An arginine stands out from a helix of this target, a winged helix-turn-helix transcriptional regulator from Cytophagales, with acidic residues close by. The binder is an antibody Fv. Each structure and effect here comes from a computer's assessment of a modelled interface, with nothing measured.

Target: MVYNACGQKEVTTLHHDLPNYMECPAEPILKLISGKWKPQILYLASKGTLRFNSLLRQLPGSNKQSVSAALRELEDAQVLSKKVVQEKPLHIEYTITEKGQSMLSIFRLASSFA

Starting Fv: VH: EVQLQQSGAELVRPGASVKLSCTASGFTIRDYYLHWVKQRPEQGLEWIGRIYPRLGSIRYAPKFQDKATITADTSSNTAYLQLSSLTSEDTAVYYCTREGSKNQMHFAYWGQGTTLTVSS VL: DIQMTQTTSSLSASLGDRVTISCRASQDIYDELNWYQQKPDGTVKLLIYYASNLASGVPSRFSGSGSGTDYSLTISNLEQEDIATYFCQQSIIEPETFGGGTKVEIK

The predicted pose of the binder on its target:
Amino acid sequence: MVYNACGQKEVTTLHHDLPNYMECPAEPILKLISGKWKPQILYLASKGTLRFNSLLRQLPGSNKQSVSAALRELEDAQVLSKKVVQEKPLHIEYTITEKGQSMLSIFRLASSFA
Amino acid sequence: EVQLQQSGAELVRPGASVKLSCTASGFTIRDYYLHWVKQRPEQGLEWIGRIYPRLGSIRYAPKFQDKATITADTSSNTAYLQLSSLTSEDTAVYYCTREGSKNQMHFAYWGQGTTLTVSS
Amino acid sequence: DIQMTQTTSSLSASLGDRVTISCRASQDIYDELNWYQQKPDGTVKLLIYYASNLASGVPSRFSGSGSGTDYSLTISNLEQEDIATYFCQQSIIEPETFGGGTKVEIK
Repeated sequence: MVYNACGQKEVTTLHHDLPNYMECPAEPILKLISGKWKPQILYLASKGTLRFNSLLRQLPGSNKQSVSAALRELEDAQVLSKKVVQEKPLHIEYTITEKGQSMLSIFRLASSFA
Repeated sequence: EVQLQQSGAELVRPGASVKLSCTASGFTIRDYYLHWVKQRPEQGLEWIGRIYPRLGSIRYAPKFQDKATITADTSSNTAYLQLSSLTSEDTAVYYCTREGSKNQMHFAYWGQGTTLTVSS
Repeated sequence: DIQMTQTTSSLSASLGDRVTISCRASQDIYDELNWYQQKPDGTVKLLIYYASNLASGVPSRFSGSGSGTDYSLTISNLEQEDIATYFCQQSIIEPETFGGGTKVEIK
């Protein structure tokens, strides 16, 4: 079996069906890794457990909304793991997953082309 | 313009299941968080759960974990809420909502609501 | 879960009045507080997000304030179209939760 550049199985078919390259299975990953603050957050998470407020201090020019959105997407993608340590006062920690560690290799490779 | 068009009112018997729909126009549901909210006249507003279709991420409030199933079909630009084992407690208006722009976590757009009545 | 409390369930006011609606969270929600307006026909609109930011298209007579656990929505000059029920909602942690609502009526 042959796979195209998007990791989809190529089908030698009798029907003319143009692949929808706009729906490539890699697209969600590409959009994830290109999002604002996400590479920086992943790098910091690889060095230890993150807390939201300390992360804001480590990301000059960031704000609560953009960092919160990035953290939620990284959790939803299973790249970070979220733990509610305490509810009163609210204390949330984030740790990098094995998937997240693998994604750091993608960022390092991309940096080699800069 | 952003619009969320919900399916029409439903009258169903206890024990049945129902699937409510929310069709979006003016945006692609793949790229946004979509939420479902329940409203009973005397109970106020309750968050049921949400879906992020780009990543296939679905979360539910614990109260609805065994009651609700949220899905989305990006080809029809439609989100769905399925409710199972219906009881009179499920009689309510159900809203679908979309968050604002990418960095906003509030319910900026609301569908018109779907009235579900569970009656024998 | 974070409990949101609106102790006033309904209030009556005259046209032109300044109306203030209160909302209390069971714990600090770090300004992750939103306000919604539900008209009698069931139509719901976002008014205020992140405690004090006015949503697009919302008249400037609406404003939000507060911090920590105590938040308020103010209508500076009540108009006929402001007859509605107003809900606060926290968005800091799932499950997101709403206050019980405050119904505003004209005398």

That arginine is Arg72, and its neighbours include Glu73, Glu75 and Asp76. Binder residues are tagged VH or VL and numbered sequentially along each chain, not by an antibody scheme; untagged residues are the target's. Each mutant is built on the incumbent, the best design so far.

## VH 55

VH leucine 55, which packs against Asp76 and Ala77 from CDR-H2, goes to phenylalanine. Placed in the incumbent, this mutation shifts predicted binding sharply for the worse. No reliable complex emerges. The rigid ring may fit this helix surface less well than a branched aliphatic chain.

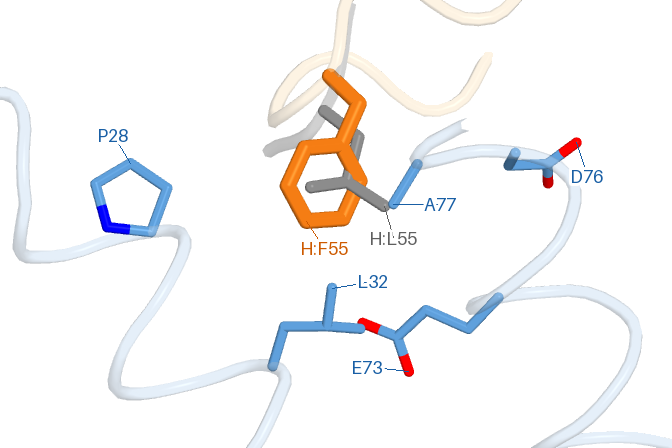
VH leucine 55 to phenylalanine near Glu73, Asp76 and Ala77, with the old side chain gray, the new one orange and target residues blue. The close-ups each come from a single predicted structure, whose polar contacts are dashed; the text counts only contacts that most of the models share.

## VH 33 and 55

VH tyrosine 33 goes to aspartate and VH leucine 55 to lysine. The tyrosine lies against Arg72 and Asp76 and hydrogen-bonds to the latter; the leucine covers Asp76 and Ala77. The calculation suggests far poorer binding, and the Fv finds no dependable position. Aspartate could repel Asp76, while lysine puts a charge into a packing contact. Either might be responsible.

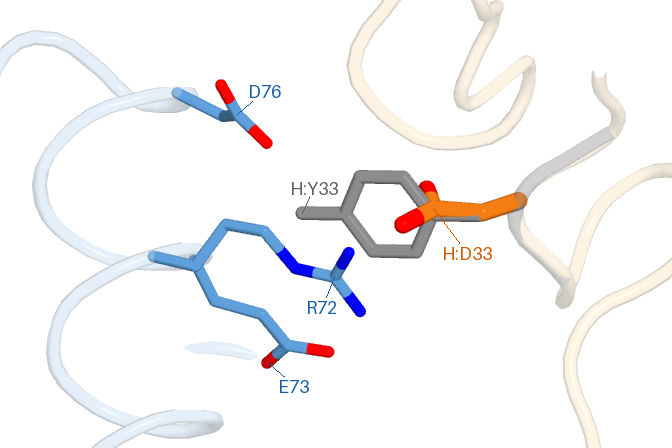
VH tyrosine 33 to aspartate, overlaid on the earlier pose beside Arg72, Glu73 and Asp76.

## VH 105

VH methionine 105, resting on Ser68 and Arg72 from CDR-H3, goes to lysine. Against the incumbent, this mutant's predicted binding is judged better, so it takes over.

The lysine keeps both contacts, adds Ala69 and hydrogen-bonds to Ser68. VL Glu32 also bonds to Ser68, while VL Gln27 and VL Tyr30 lose their hydrogen bonds. Lysine plausibly suits the spot by packing like methionine while offering a polar tip.

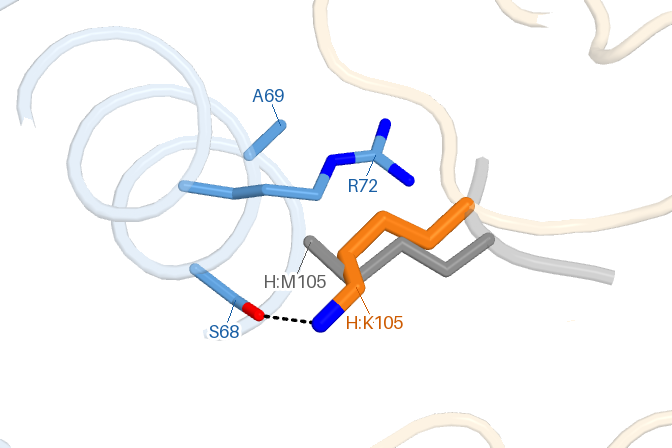
VH methionine 105 to lysine, with Ser68, Ala69 and Arg72.

## VH 33 and 55 as phenylalanines

VH tyrosine 33 and VH leucine 55 both go to phenylalanine. Both originals touch Asp76, the tyrosine through a hydrogen bond. One would expect this mutant to bind far more weakly than the incumbent. Its placement is uncertain. Losing the hydroxyl removes that bond, but VH Phe55 was already damaging alone, so we learn little about the hydroxyl's worth.

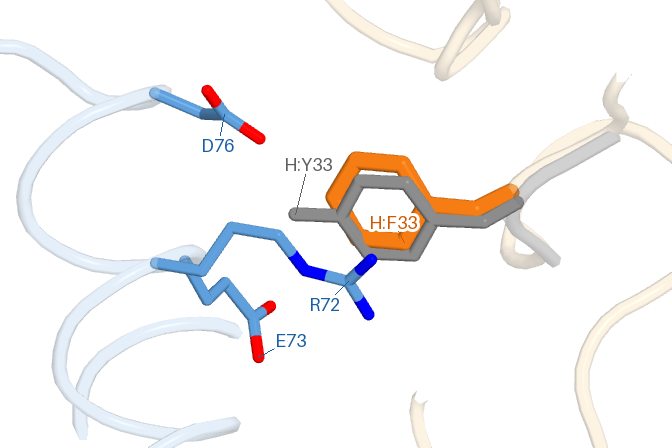
VH tyrosine 33 to phenylalanine, superimposed on the earlier pose with Arg72, Glu73 and Asp76.

## VH 30 and 55

VH arginine 30, near the like-charged Lys31, goes to serine, and VH leucine 55, on Asp76 and Ala77, goes to glycine. By the model's reckoning, this is a much weaker binder, with no trustworthy pose. Glycine leaves nothing to pack against the helix, which probably outweighs any relief of repulsion, though the serine could also contribute.

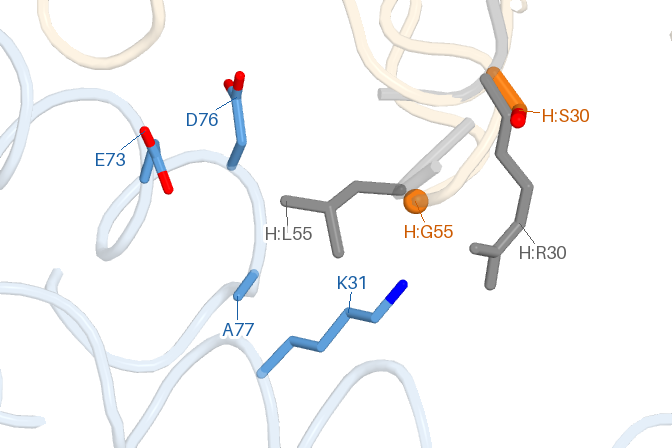
VH leucine 55 to glycine and VH arginine 30 to serine, with Lys31, Glu73, Asp76 and Ala77.

## VH 57 and VL 30

VH serine 57, hydrogen-bonded to Asp76, goes to alanine. VL tyrosine 30, which only grazes Asn53 and Lys64, goes to glutamate. Together they shift predicted binding favorably, and both are kept.

The alanine still packs on Asp76, while the glutamate has no consistent partner. VH Asn103 gains a hydrogen bond to Glu73 and VL Gln27 regains one to the Glu87 backbone, but VH Lys105 loses packing on Ser68 and Ala69. The mutated residues' own contacts don't explain the gain.

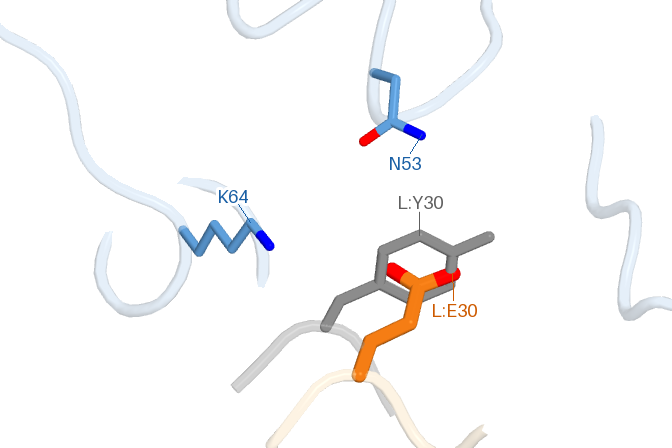
VL tyrosine 30 to glutamate, with Asn53 and Lys64.

## VH 33 and 52

VH tyrosine 33, spanning Arg72 and Asp76, goes to leucine, and VH tyrosine 52, lying on Glu73, goes to aspartate. Modelling suggests poorer binding.

The leucine just brushes Arg72 and makes no bond to Asp76, and the aspartate sits near Glu73, acid against acid. VH Arg50 now crowds Arg72, and VH Leu55 slips off Asp76. Lost packing and charge repulsion are both plausible costs.

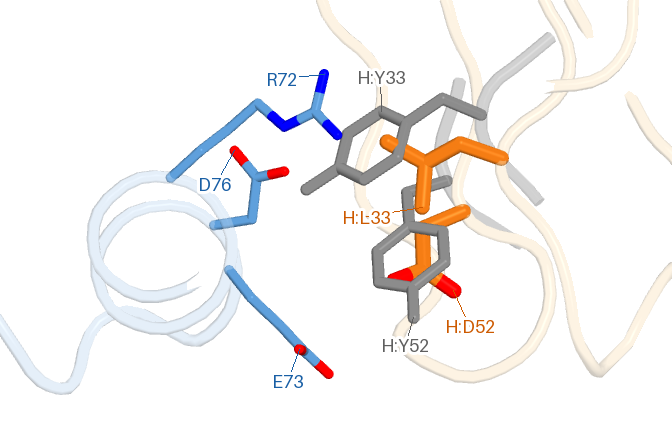
VH tyrosine 33 to leucine and VH tyrosine 52 to aspartate, with Arg72, Glu73 and Asp76.

## VH 33 and 99

VH tyrosine 33 goes to methionine and VH glutamate 99 to lysine. Both originals engage Arg72, by packing and by a salt bridge respectively. Compared with the incumbent, predicted binding is judged far worse, and no convincing complex forms. Lysine would likely repel Arg72, and methionine cannot replace the tyrosine's bond to Asp76.

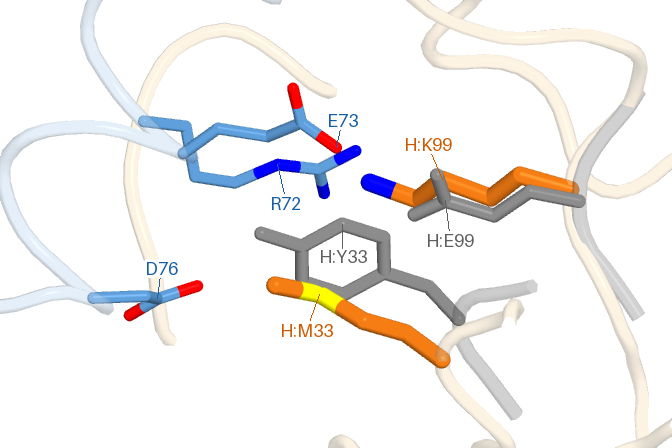
VH tyrosine 33 to methionine and VH glutamate 99 to lysine, laid over the earlier pose with Arg72, Glu73 and Asp76.

## VH 55 and 57

VH leucine 55 goes to tyrosine and VH alanine 57 returns to serine. Both incumbent residues pack on Asp76, and the leucine also reaches Ala77. One would expect this mutant to bind more weakly.

Yet the tyrosine packs on Glu73, Asp76 and Ala77 and hydrogen-bonds to Glu73, while the serine recovers its bond to Asp76. So a ring can fit here, and the contacts don't account for the decline. Perhaps the new bonds fail to repay the cost of displacing water from those acids.

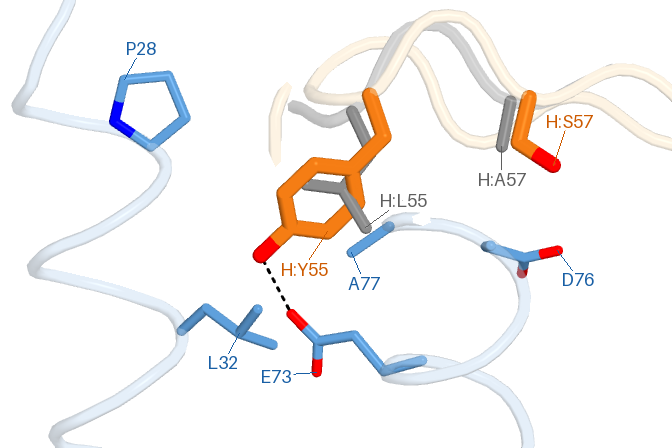
VH leucine 55 to tyrosine and VH alanine 57 to serine, near Glu73, Asp76 and Ala77.

## VH 33 and 50

VH tyrosine 33 goes to aspartate and VH arginine 50 to lysine. These hold Asp76 through a hydrogen bond and a salt bridge. The model rates the mutant a far weaker binder and cannot place it reliably. Disturbing both partners of Asp76 is a likely cause: lysine keeps the charge, but lacks arginine's reach and forked tip.

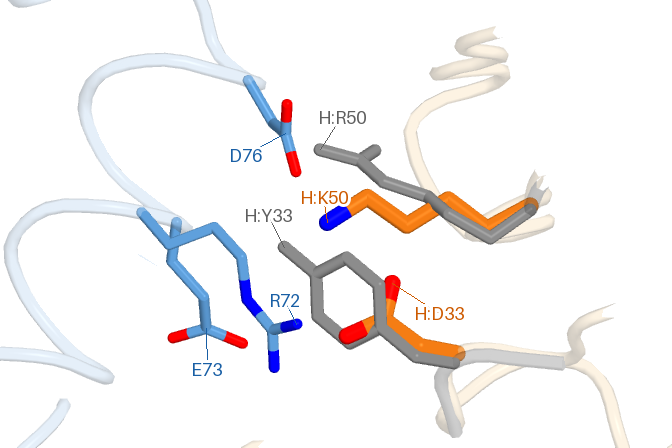
VH tyrosine 33 to aspartate and VH arginine 50 to lysine, set on the earlier pose with Arg72, Glu73 and Asp76.

## VH 107 and VL 32

VH phenylalanine 107, which has no regular target contact, goes to methionine. VL glutamate 32, by now only skimming Ser68, goes to leucine. In the incumbent, the pair moves predicted binding in a favorable direction, and both carry forward.

The leucine packs on Gln65, and VH Lys105 settles back onto Ser68 and Ala69. VL Gln27 bonds to the Leu90 backbone, while VL Ile92 leaves Leu90. Hydrophobic contact with glutamine's carbon stem may help, though the methionine, still without a target partner, could act indirectly.

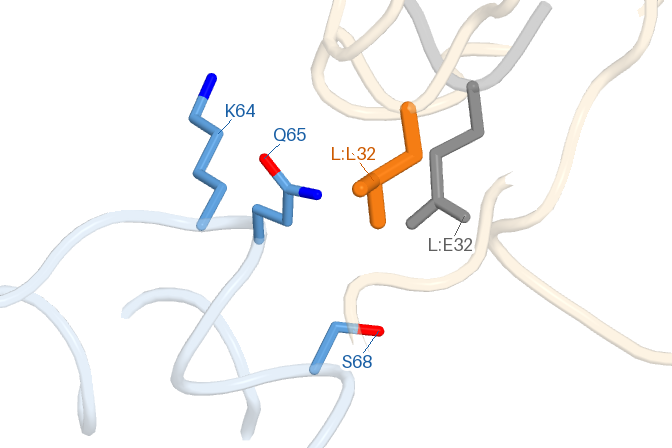
VL glutamate 32 to leucine, with Lys64, Gln65 and Ser68.

## VH 103 and 104

VH asparagine 103, hydrogen-bonded to Arg72 and Glu73, goes to aspartate. VH glutamine 104, which packs on Gln65 and bonds to it through the backbone, goes to threonine. The prediction points to better binding, making this the incumbent.

Those bonds disappear: the aspartate rests on Ser66 and the threonine on Gln65. VH Lys105 now makes a backbone bond to Gln65, and VL Leu32 takes over packing on Lys64 from VL Glu30. CDR-H3 may simply sit better, but neither mutation can be credited alone.

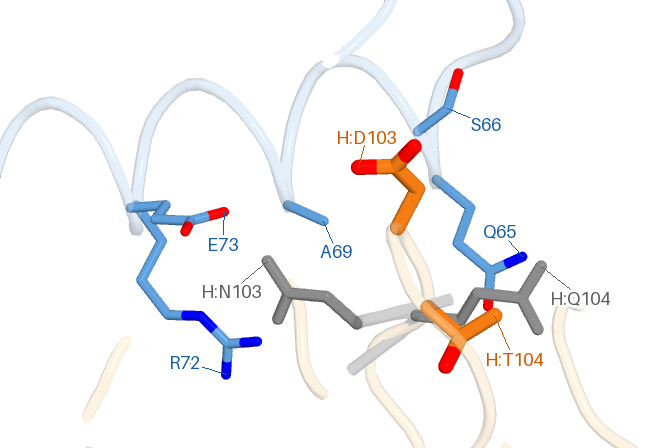
VH asparagine 103 to aspartate and VH glutamine 104 to threonine, with Gln65, Ser66, Ala69, Arg72 and Glu73.

## VL 32

VL leucine 32, packed against Lys64 and Gln65, goes to glycine. Set against the incumbent, its modelled binding is judged worse.

Glycine makes no lasting contact. VH Lys105 and VH His106 also lose their hydrogen bonds to Gln65, and VL Asp31 loses its salt bridge to Lys64. This single mutation suggests that the leucine both packs and steadies its polar neighbours.

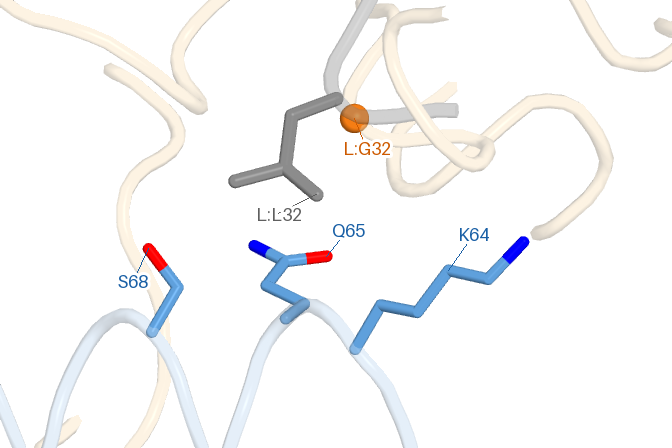
VL leucine 32 to glycine, with Lys64, Gln65 and Ser68.

## VH 99 and VL 30

VH glutamate 99, the salt-bridge partner of Arg72, goes to lysine, and VL glutamate 30 goes to isoleucine. The latter glutamate now packs on Phe52, hydrogen-bonds to Asn53 and pairs with Lys64. One would expect much weaker binding, and the pose is unresolved. Two salt bridges are given up at once. Both mutants carrying VH Lys99 fare badly, consistent with repulsion from Arg72, though neither isolates it.

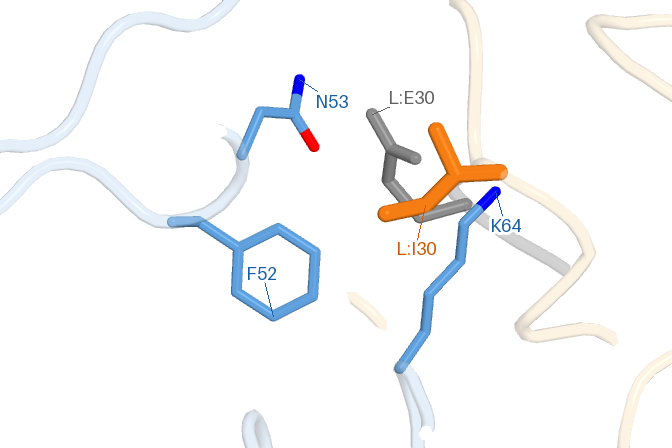
VL glutamate 30 to isoleucine, overlaid on the earlier pose with Phe52, Asn53 and Lys64.

## VH 50 and VL 31

VH arginine 50 goes to lysine and VL aspartate 31 to proline. The originals form salt bridges with Asp76 and Lys64 respectively. As the model sees it, this binder is far weaker than the incumbent, with no credible docking position. Lysine may hold Asp76 poorly, while proline removes a charge and could distort CDR-L1.

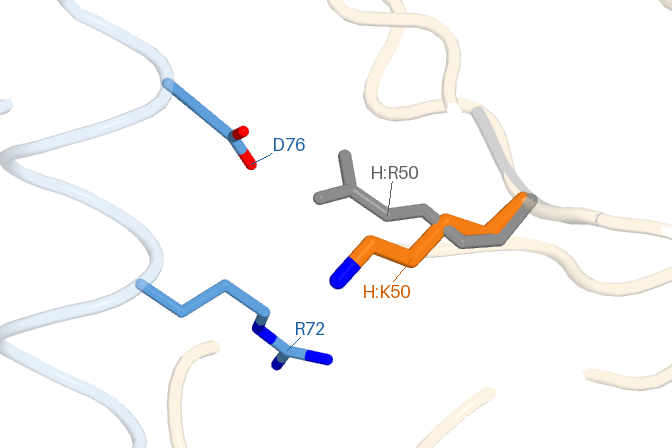
VH arginine 50 to lysine, superimposed on the earlier pose with Arg72 and Asp76.

## VH 54 and 105

VH arginine 54 goes to leucine and VH lysine 105 to valine. The arginine pairs with Glu27 but lies against Lys31. The lysine bonds to Gln65 and Ser68 and packs on Ser68, Ala69 and the like-charged Arg72. The mutations leave predicted binding about where it was, so the incumbent stays.

The leucine packs on Pro28 and Lys31, and the valine only on Ala69. VH Asp31 gains a salt bridge to Lys31, while VL Leu32 loses Lys64. Reduced repulsion may offset the lost bonds.

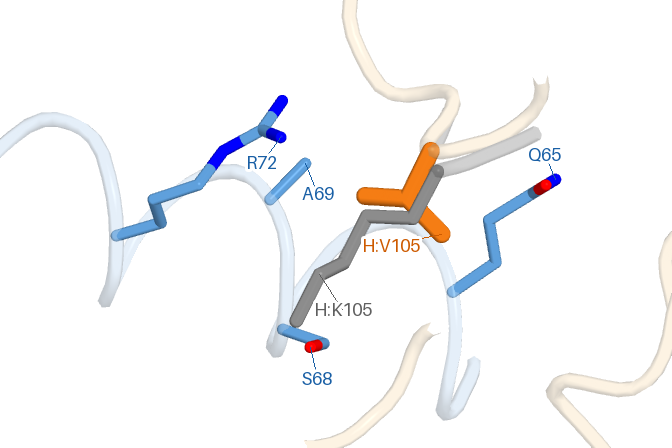
VH lysine 105 to valine, with Gln65, Ser68, Ala69 and Arg72.

## What this target wants

The best design carries VH Ala57, Asp103, Thr104, Lys105 and Met107, plus VL Glu30 and Leu32. Its modelled interface is confident, and it is predicted to bind far better than the starting Fv.

Final Fv: VH: EVQLQQSGAELVRPGASVKLSCTASGFTIRDYYLHWVKQRPEQGLEWIGRIYPRLGAIRYAPKFQDKATITADTSSNTAYLQLSSLTSEDTAVYYCTREGSKDTKHMAYWGQGTTLTVSS VL: DIQMTQTTSSLSASLGDRVTISCRASQDIEDLLNWYQQKPDGTVKLLIYYASNLASGVPSRFSGSGSGTDYSLTISNLEQEDIATYFCQQSIIEPETFGGGTKVEIK

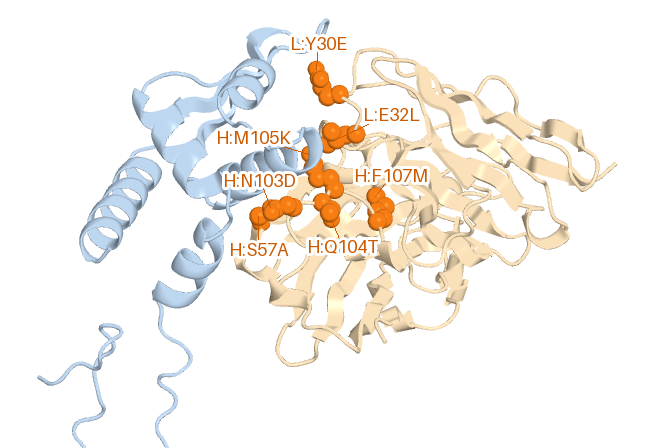
The final complex, target pale blue and Fv pale orange, with side chains that differ from the start as orange spheres.

Around Arg72, Glu73 and Asp76, the predictions favor keeping the starting core: tyrosines at VH 33 and 52, arginine at VH 50, glutamate at VH 99 and a mid-sized aliphatic leucine at VH 55. Every mutant touching these positions is predicted to bind worse, although only VH Phe55 is tested alone.

The improvements come mostly around Lys64 through Ala69. Here the predictions favor leucine at VL 32, with acids at VL 30 and 31 facing Lys64. Lysine beats methionine at VH 105, though valine is tolerated alongside VH Leu54. Support for the other retained mutations comes only from pairs.

The predictions argue against acids facing Glu73 or Asp76, lysine in place of Arg72's acidic partner, and glycine where a leucine packs. Extra hydrogen bonds alone are no guarantee of better predicted binding.